# Designing a minibinder against a DUF4258 protein

The target is a DUF4258 domain-containing protein from Pseudomonadota.

Target sequence: MNDANMQRIIRELAQKSENVFFEPHAKKRMRQRNITPTQVYACLRKGVIDEPAHENIRGNWKCTLRHQHAGDLVRLTAVIEKDENGDWIAVVTVF

Starting binder: QEEEEEEEEKEILEAFEEIEKELEELLKEIEESGSKEAVAEFRERFREIRKAFGRYLELALQNPKLYDEFDEIQDLVYFIIEALKKLLQ

A model of the two together, with the target as the first chain:
């Protein structure tokens, strides 16, 4: 999978908020950095690849996205999770 | 106008409480009775609960007062995802 395709897939999935979930580490970082869920969804829906997409050890595609929202730069790491019923996004951490 | 916003918040919080209950029941079933063969059925049930949550999530993202409840539901979602992965190992 290349960066352009991963970015497109993430944007498509993130249009429906039920396709996104947040790992506990990401939620901890959001509180520490005062990053809101709204900013994270904006980054998923409008962001650009910041670190190249790569396949993790479990076979899932992972990348880093960035987006400037209301003057704030938000960066996050996302993984596309797959099951037989469809794909969803895991937000692993935010910066 | 203040009363209408409070009534909407109350309706969303009540929906989140029901969603939390459904997720807790699902997690309990996965942990107590789950098997690798049942994962597909659990995923479908999980997806239906997440769809029900999705409508309220978009409204909740506009109201910072609801972020604590959002956070609690996301914990349950994470626990279910991990529990399902464990069944596949």
């Amino acid at each position: 999978m290349n960066d352009a395709n991963m970015q497109r897939i993430i944007r498509e999935l993130a249009q429906k908020s039920e396709n996104v979930f947040f790992e506990p580490h990401a939620k901890k970082r959001m509180r520490q950095r005062n990053i809101t869920p709204t900013q994270v969804y904006a980054c998923l829906r409008k962001g650009v690849i910041d670190e190249p997409a790569h396949e993790n050890i479990r076979g899932n595609w992972k990348c880093t996205l960035r987006h400037q929202h209301a003057g704030d730069l938000v960066r996050l790491t996302a993984v596309i999770e797959k099951d037989e019923n469809g794909d969803w996004i895991a937000v692993v951490t935010v910066f | 106008q203040e009363e209408e916003e409070e009534e909407e918040e109350k309706e969303i919080l009540e929906a989140f409480e029901e969603i939390e209950k459904e997720l807790e029941e699902l997690l309990k079933e996965i942990e107590e009775s789950g098997s690798k063969e049942a994962v597909a059925e659990f995923r479908e049930r999980f997806r239906e609960i997440r769809k029900a949550f999705g409508r309220y999530l978009e409204l909740a993202l506009q109201n910072p007062k609801l972020y604590d409840e959002f956070d609690e539901i996301q914990d349950l979602v994470y626990f279910i995802i991990e529990a399902l992965k464990k069944l596949l190992q």

All structures and outcomes here are computed, and none has been tested experimentally.

## Around target Glu18, Lys27 and Tyr41

Problem 1. The starting binder is the running best. What does Glu58→Lys/Leu61→Phe do to its helix 2?

Solution. Affinity is expected to fall. Originally, Glu58 pairs with target Arg45, and Leu61 rests against target Pro37 and Tyr41. The variant has no reliable pose, but charge repulsion or crowding could be responsible.

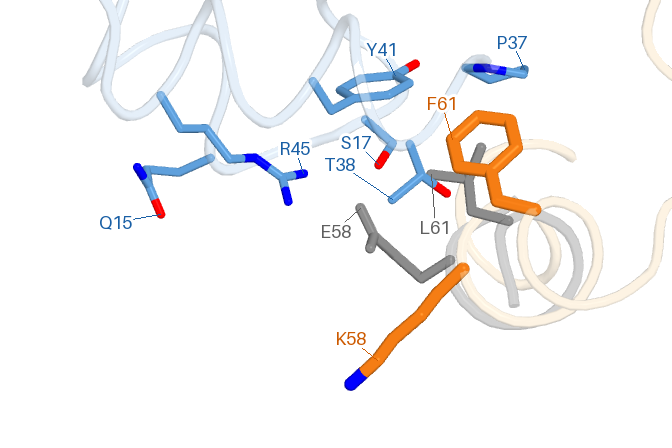
Glu58→Lys/Leu61→Phe near target Pro37, Tyr41 and Arg45, with old side chains gray, new ones orange and target residues blue. Throughout, dashed lines are the polar contacts of just the one model drawn; the discussion ignores those that don't recur across predictions.

Problem 2. How does Arg50→Glu/Lys85→Glu fare, spanning helices 2 and 3?

Solution. It is expected to reduce affinity sharply, and its pose is uncertain. Arg50 hydrogen-bonds to the backbone of target Glu18, which glutamate's side chain cannot mimic. Removing Lys85 from beside target Arg58 evidently does not compensate.

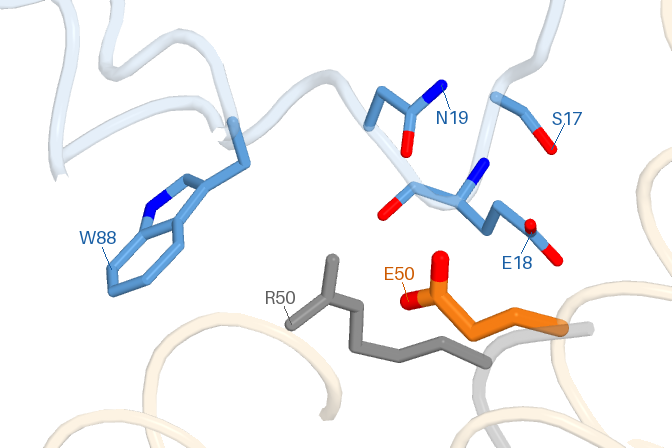
Arg50→Glu near target Ser17 and Glu18.

Problem 3. What about Arg50→Asp/Asp71→Pro?

Solution. A large loss of affinity is expected, with no dependable pose. Position 50 again turns acidic, while proline cannot keep Asp71's salt bridges to target Lys27 and Arg31 and may distort helix 3.

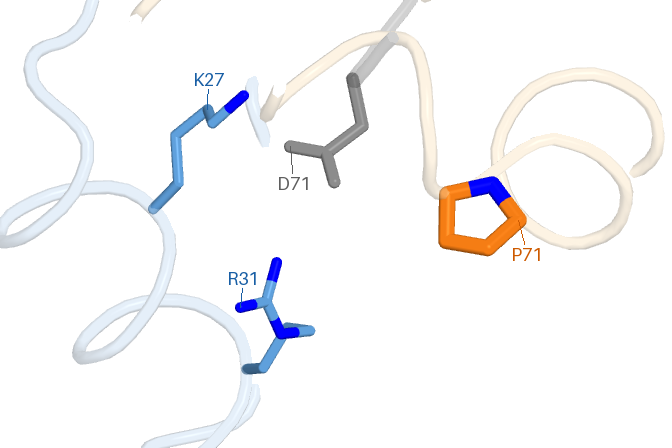
Asp71→Pro, overlaid on the earlier pose, near target Lys27 and Arg31.

## The target's Asp83 loop and Phe21–Pro24 stretch

Problem 4. Does Ala40→Ser/Asp75→Asn matter?

Solution. Expected affinity hardly moves. Ala40 only grazes the target's loop, whereas serine hydrogen-bonds to Glu84 there. Asn75 trades a salt bridge to target Lys27 for a hydrogen bond, and Arg50 loses its backbone bond. Gains and losses may cancel.

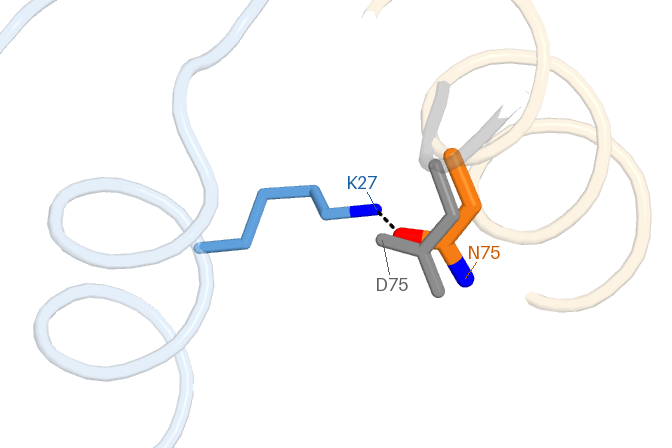
Asp75→Asn beside target Lys27.

Problem 5. What follows from Arg43→Gln/Ile81→Thr?

Solution. Affinity is expected to stay similar. Gln43 gives up the salt bridge to target Asp83, Thr81 leaves target Phe21 and just brushes Trp88, and Tyr67 loses its hydrogen bond to target Thr38. These contacts appear dispensable here.

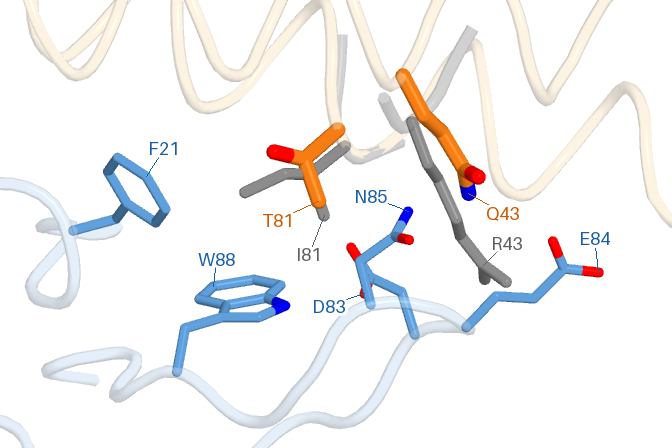
Arg43→Gln/Ile81→Thr near target Phe21, Asp83 and Trp88.

Problem 6. How does Leu57→Val/Tyr78→Trp compare?

Solution. No real change in affinity is expected. Valine keeps leucine's contacts with target Ser17 and Tyr41. The larger ring at 78 reaches target Glu23 as well as Pro24, while Arg43 stops lying against target Asp83.

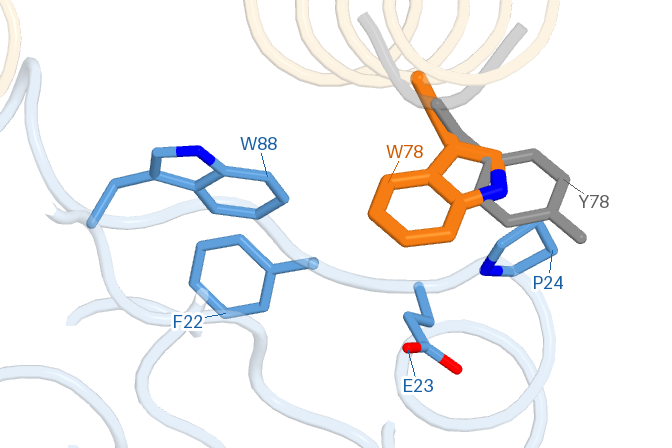
Tyr78→Trp beside target Glu23 and Pro24.

Problem 7. What is the effect of Gly54→Phe/Tyr78→His?

Solution. Expected affinity drops steeply, and the binder cannot be placed reliably. Gly54 in helix 2 skims target Ser17 and Glu18, where a phenyl ring may not fit. Histidine also offers target Pro24 less surface than tyrosine does.

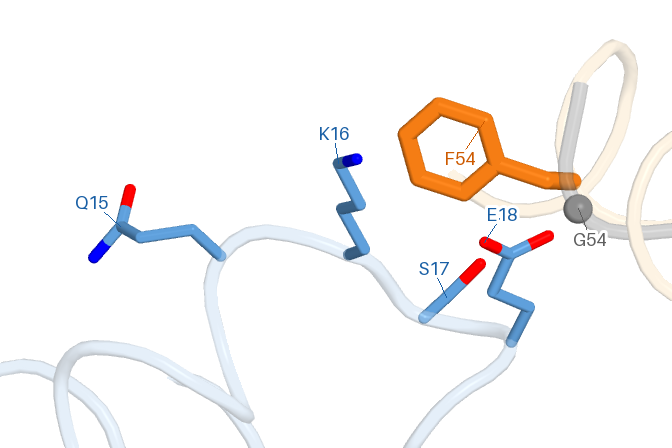
Gly54→Phe near target Ser17 and Glu18.

Problem 8. Does Lys51→Arg/Lys85→Ile make a difference?

Solution. It is expected to leave affinity about level. Either residue at 51 only grazes target Glu18. Isoleucine removes the positive charge near target Arg58 but finds no lasting contact.

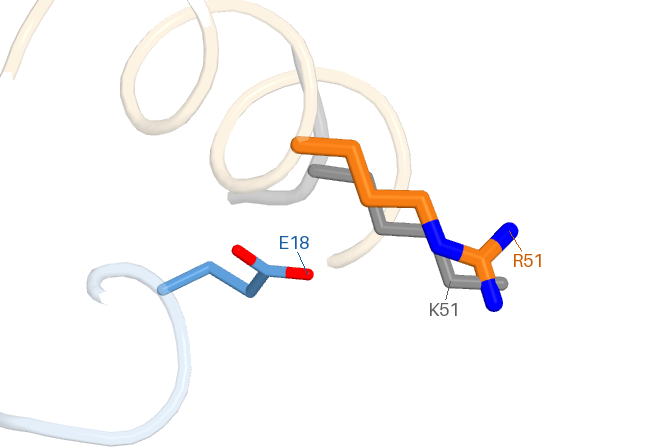
Lys51→Arg near target Glu18.

## The rim, from target Asp83 to Thr38

Problem 9. What happens with Arg43→His/Tyr78→Arg?

Solution. Much weaker binding is expected, and no trustworthy pose emerges. Histidine probably forfeits the salt bridge to target Asp83, but Gln43 does so harmlessly. Suspicion therefore leans toward losing the ring against target Pro24.

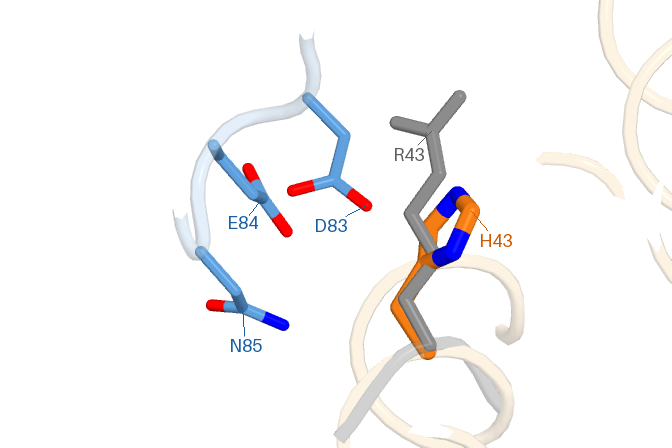
Arg43→His, overlaid on the earlier pose, near target Asp83 and Glu84.

Problem 10. And Arg43→Glu/Gly54→Phe?

Solution. This pair is expected to reduce affinity greatly, leaving the pose unresolved. Glu43 would face the acidic target residues Asp83 and Glu84. Phe54 recurs from trial 7, which strengthens the case for crowding without isolating it.

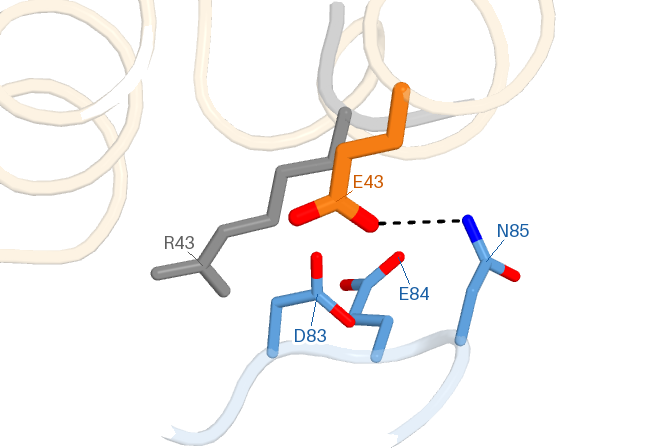
Arg43→Glu near target Asp83 and Glu84.

Problem 11. How does helix 3 take Tyr67→Glu/Lys85→Arg?

Solution. Lower affinity is expected, with an uncertain pose. Tyr67 lies against target Thr36 and Pro37 and hydrogen-bonds to Thr38. A carboxylate may suit that uncharged patch poorly, and Arg85 retains a positive charge that could oppose target Arg58.

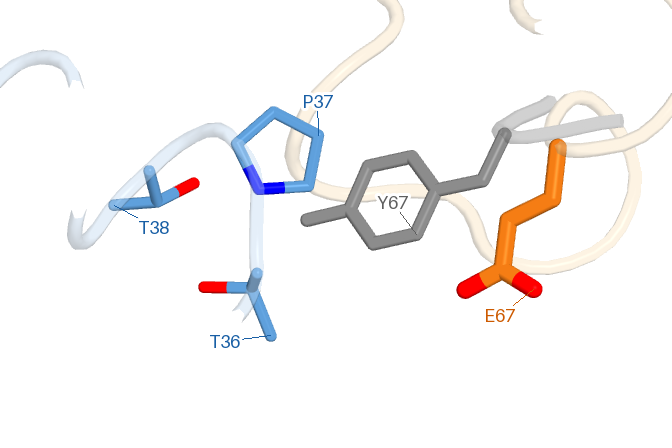
Tyr67→Glu near target Thr36, Pro37 and Thr38.

Problem 12. What does Glu44→Lys/Lys51→Arg do in helix 2?

Solution. Affinity is expected to hold steady. Position 44 still just brushes target Asn85. Arg51 now forms a salt bridge with target Glu18, and Arg43 reaches target Glu84, but such peripheral contacts may add little because water competes for charges.

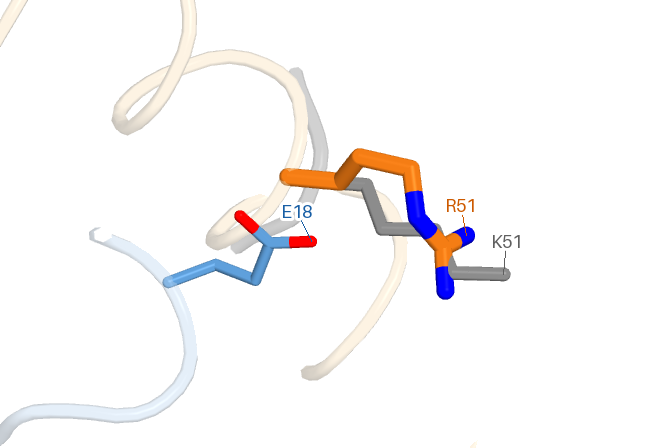
Lys51→Arg beside target Glu18.

## Helix 3 along target Phe21, Lys27 and Trp88

Problem 13. What comes of Asp71→Tyr/Ile81→Asn?

Solution. It is expected to enhance affinity and becomes the running best. Tyr71 exchanges the salt bridges to target Lys27 and Arg31 for contact with Lys27, Met30 and Pro37. Position 81 shifts from target Phe21 to Trp88, while Tyr78 gains target Phe21 and Arg43 gains target Glu84. Covering nonpolar surface plausibly outweighs the lost charge pairs, though either substitution could contribute.

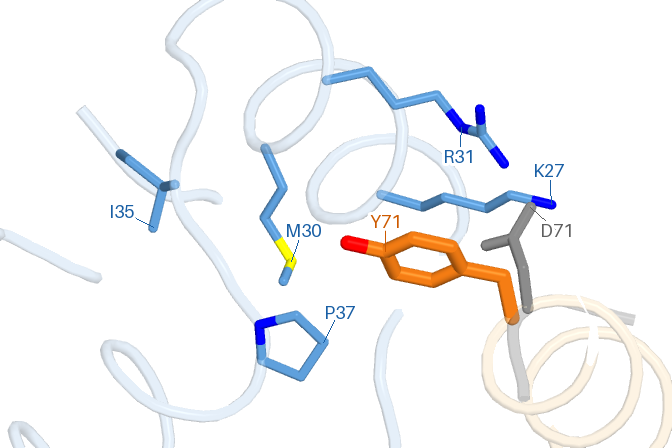
Asp71→Tyr among target Lys27, Met30, Arg31 and Pro37.

Problem 14. On this background, how does Gln74→Ser/Tyr78→Trp fare?

Solution. Affinity is expected to rise, so both substitutions join the running best. Gln74 bonds to the backbone of target Phe22, whereas serine bonds to target Lys27. Trp78 adds Phe22 to tyrosine's contacts with target Phe21, Glu23 and Pro24. Binder Phe46, Arg50 and Asn81 all gain contact with Phe21. Since Trp78 brings no net benefit in trial 6, it may depend on its neighbors, perhaps using room that serine frees.

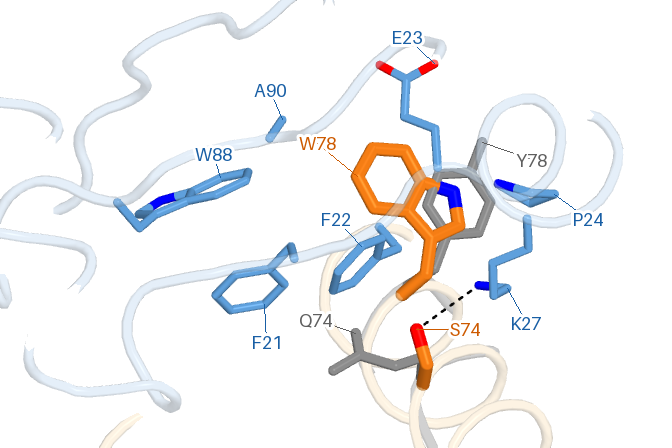
Gln74→Ser/Tyr78→Trp near target Phe21, Phe22, Pro24 and Lys27.

Problem 15. What is the result of Gly54→Ala/Phe70→Trp?

Solution. The pair is expected to enhance affinity greatly and is carried forward. Trp70 keeps phenylalanine's contacts with target Phe22, Pro37 and Tyr41, adds Lys27 and Met30, and hydrogen-bonds to Tyr41. Tyr71 leaves target Pro37, and Ser74 sits less closely against target Lys27. The indole probably fills this site better, although Ala54, which only skims target Ser17 and Glu18, may help by stabilizing helix 2.

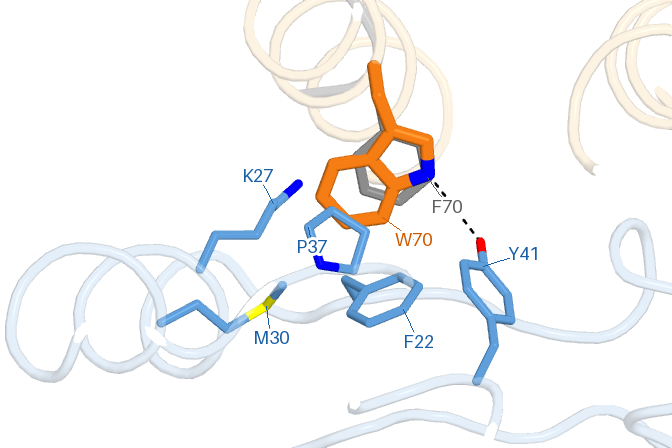
Phe70→Trp among target Phe22, Lys27, Met30, Pro37 and Tyr41.

Problem 16. How does Val77→Gln/Lys85→Arg compare with the running best?

Solution. A large drop in affinity is expected. Gln77 still meets target Phe21, but sets a polar amide against its ring. Arg85 keeps the salt bridge that lysine now makes with target Glu81 and touches Trp88, yet approaches the positive Arg58. Arg43 also loses target Asp83. Either substitution could be costly, and Arg85 features in trial 11's loss too.

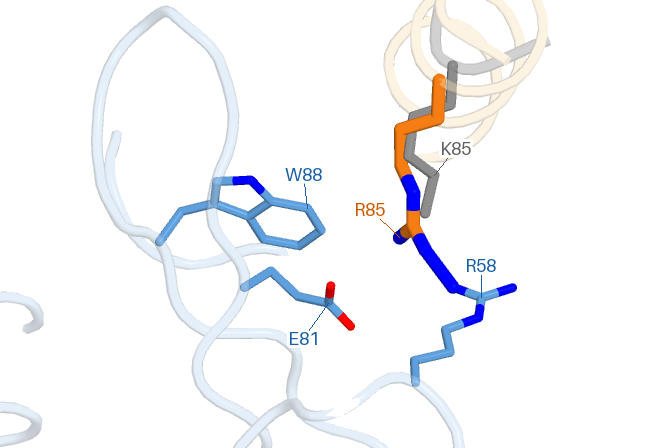
Lys85→Arg near target Arg58, Glu81 and Trp88.

## The surface around target Pro37 and Glu18

Problem 17. What does Arg50→Leu/Leu61→Arg do?

Solution. Binding is expected to weaken considerably. Leu50 still touches target Glu18 and Phe21 but cannot make arginine's hydrogen bond. Arg61 stays against target Pro37 and Tyr41 while bringing positive charge near Arg45, which loses its salt bridge to binder Glu58. Leu57 also leaves target Tyr41, and Arg43 loses its bridge to target Glu84. Repulsion at 61 may be unsettling its surroundings.

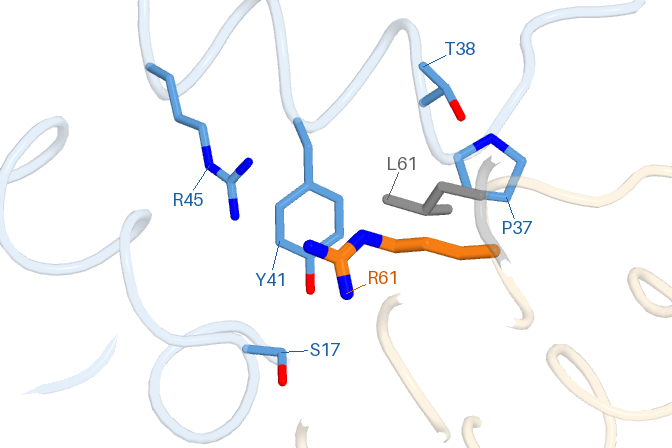
Leu61→Arg near target Pro37, Tyr41 and Arg45.

Problem 18. What about Lys51→Glu/Tyr67→Val?

Solution. Expected affinity is about the same, so neither substitution is kept. Glu51 still touches target Glu18 despite their like charges. Val67 retains target Pro37 but loses Thr36 and the bond to Thr38. Trp70 parts from target Tyr41, while Phe79 gains target Pro24. Position 51 appears tolerant, and nonpolar contact may suffice at 67.

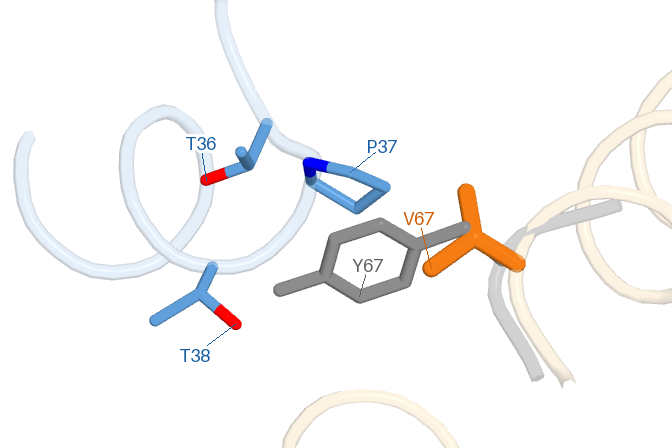
Tyr67→Val near target Thr36, Pro37 and Thr38.

## The whole interface

The best design comes from trial 15 and carries Gly54→Ala/Phe70→Trp/Asp71→Tyr/Gln74→Ser/Tyr78→Trp/Ile81→Asn. It has a confidently modeled interface and is expected to bind far more tightly than the starting binder.

Final binder: QEEEEEEEEKEILEAFEEIEKELEELLKEIEESGSKEAVAEFRERFREIRKAFARYLELALQNPKLYDEWYEISDLVWFINEALKKLLQ

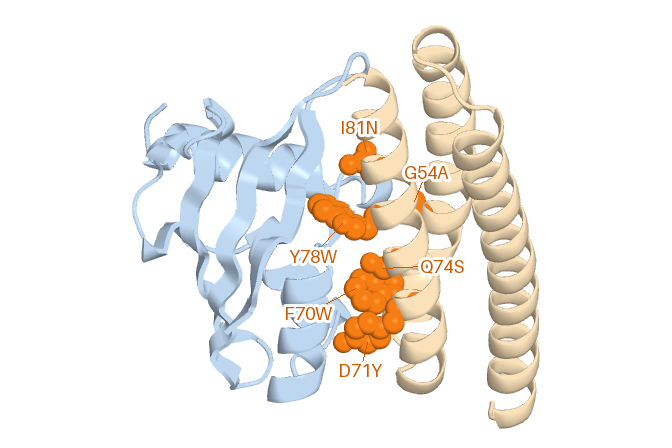
The final complex, with the target pale blue, the binder pale orange and side chains that differ from the start as orange spheres.

The predictions favor large aromatic residues on binder helix 3: Trp70 among target Phe22, Met30, Pro37 and Tyr41; Tyr71 along target Lys27, Met30 and Arg31; and Trp78 across target Phe21 to Pro24. They also favor a small polar Ser74 between them, with nonpolar Val77 and with Asn81 against target Phe21. On helix 2, they favor Arg50 toward target Glu18, a small residue at 54, Glu58 opposite target Arg45 and Leu61 against target Pro37 and Tyr41.

Binder position 51 tolerates either charge, and valine can serve at 57 or 67. The predictions argue against replacing Arg50, and against bulk at 54, phenylalanine at 61, positive charge at 58 or 61, proline at 71, glutamine at 77, histidine or arginine at 78, arginine at 85, and acids at 43 or 67. Because every trial pairs substitutions, each preference remains an inference.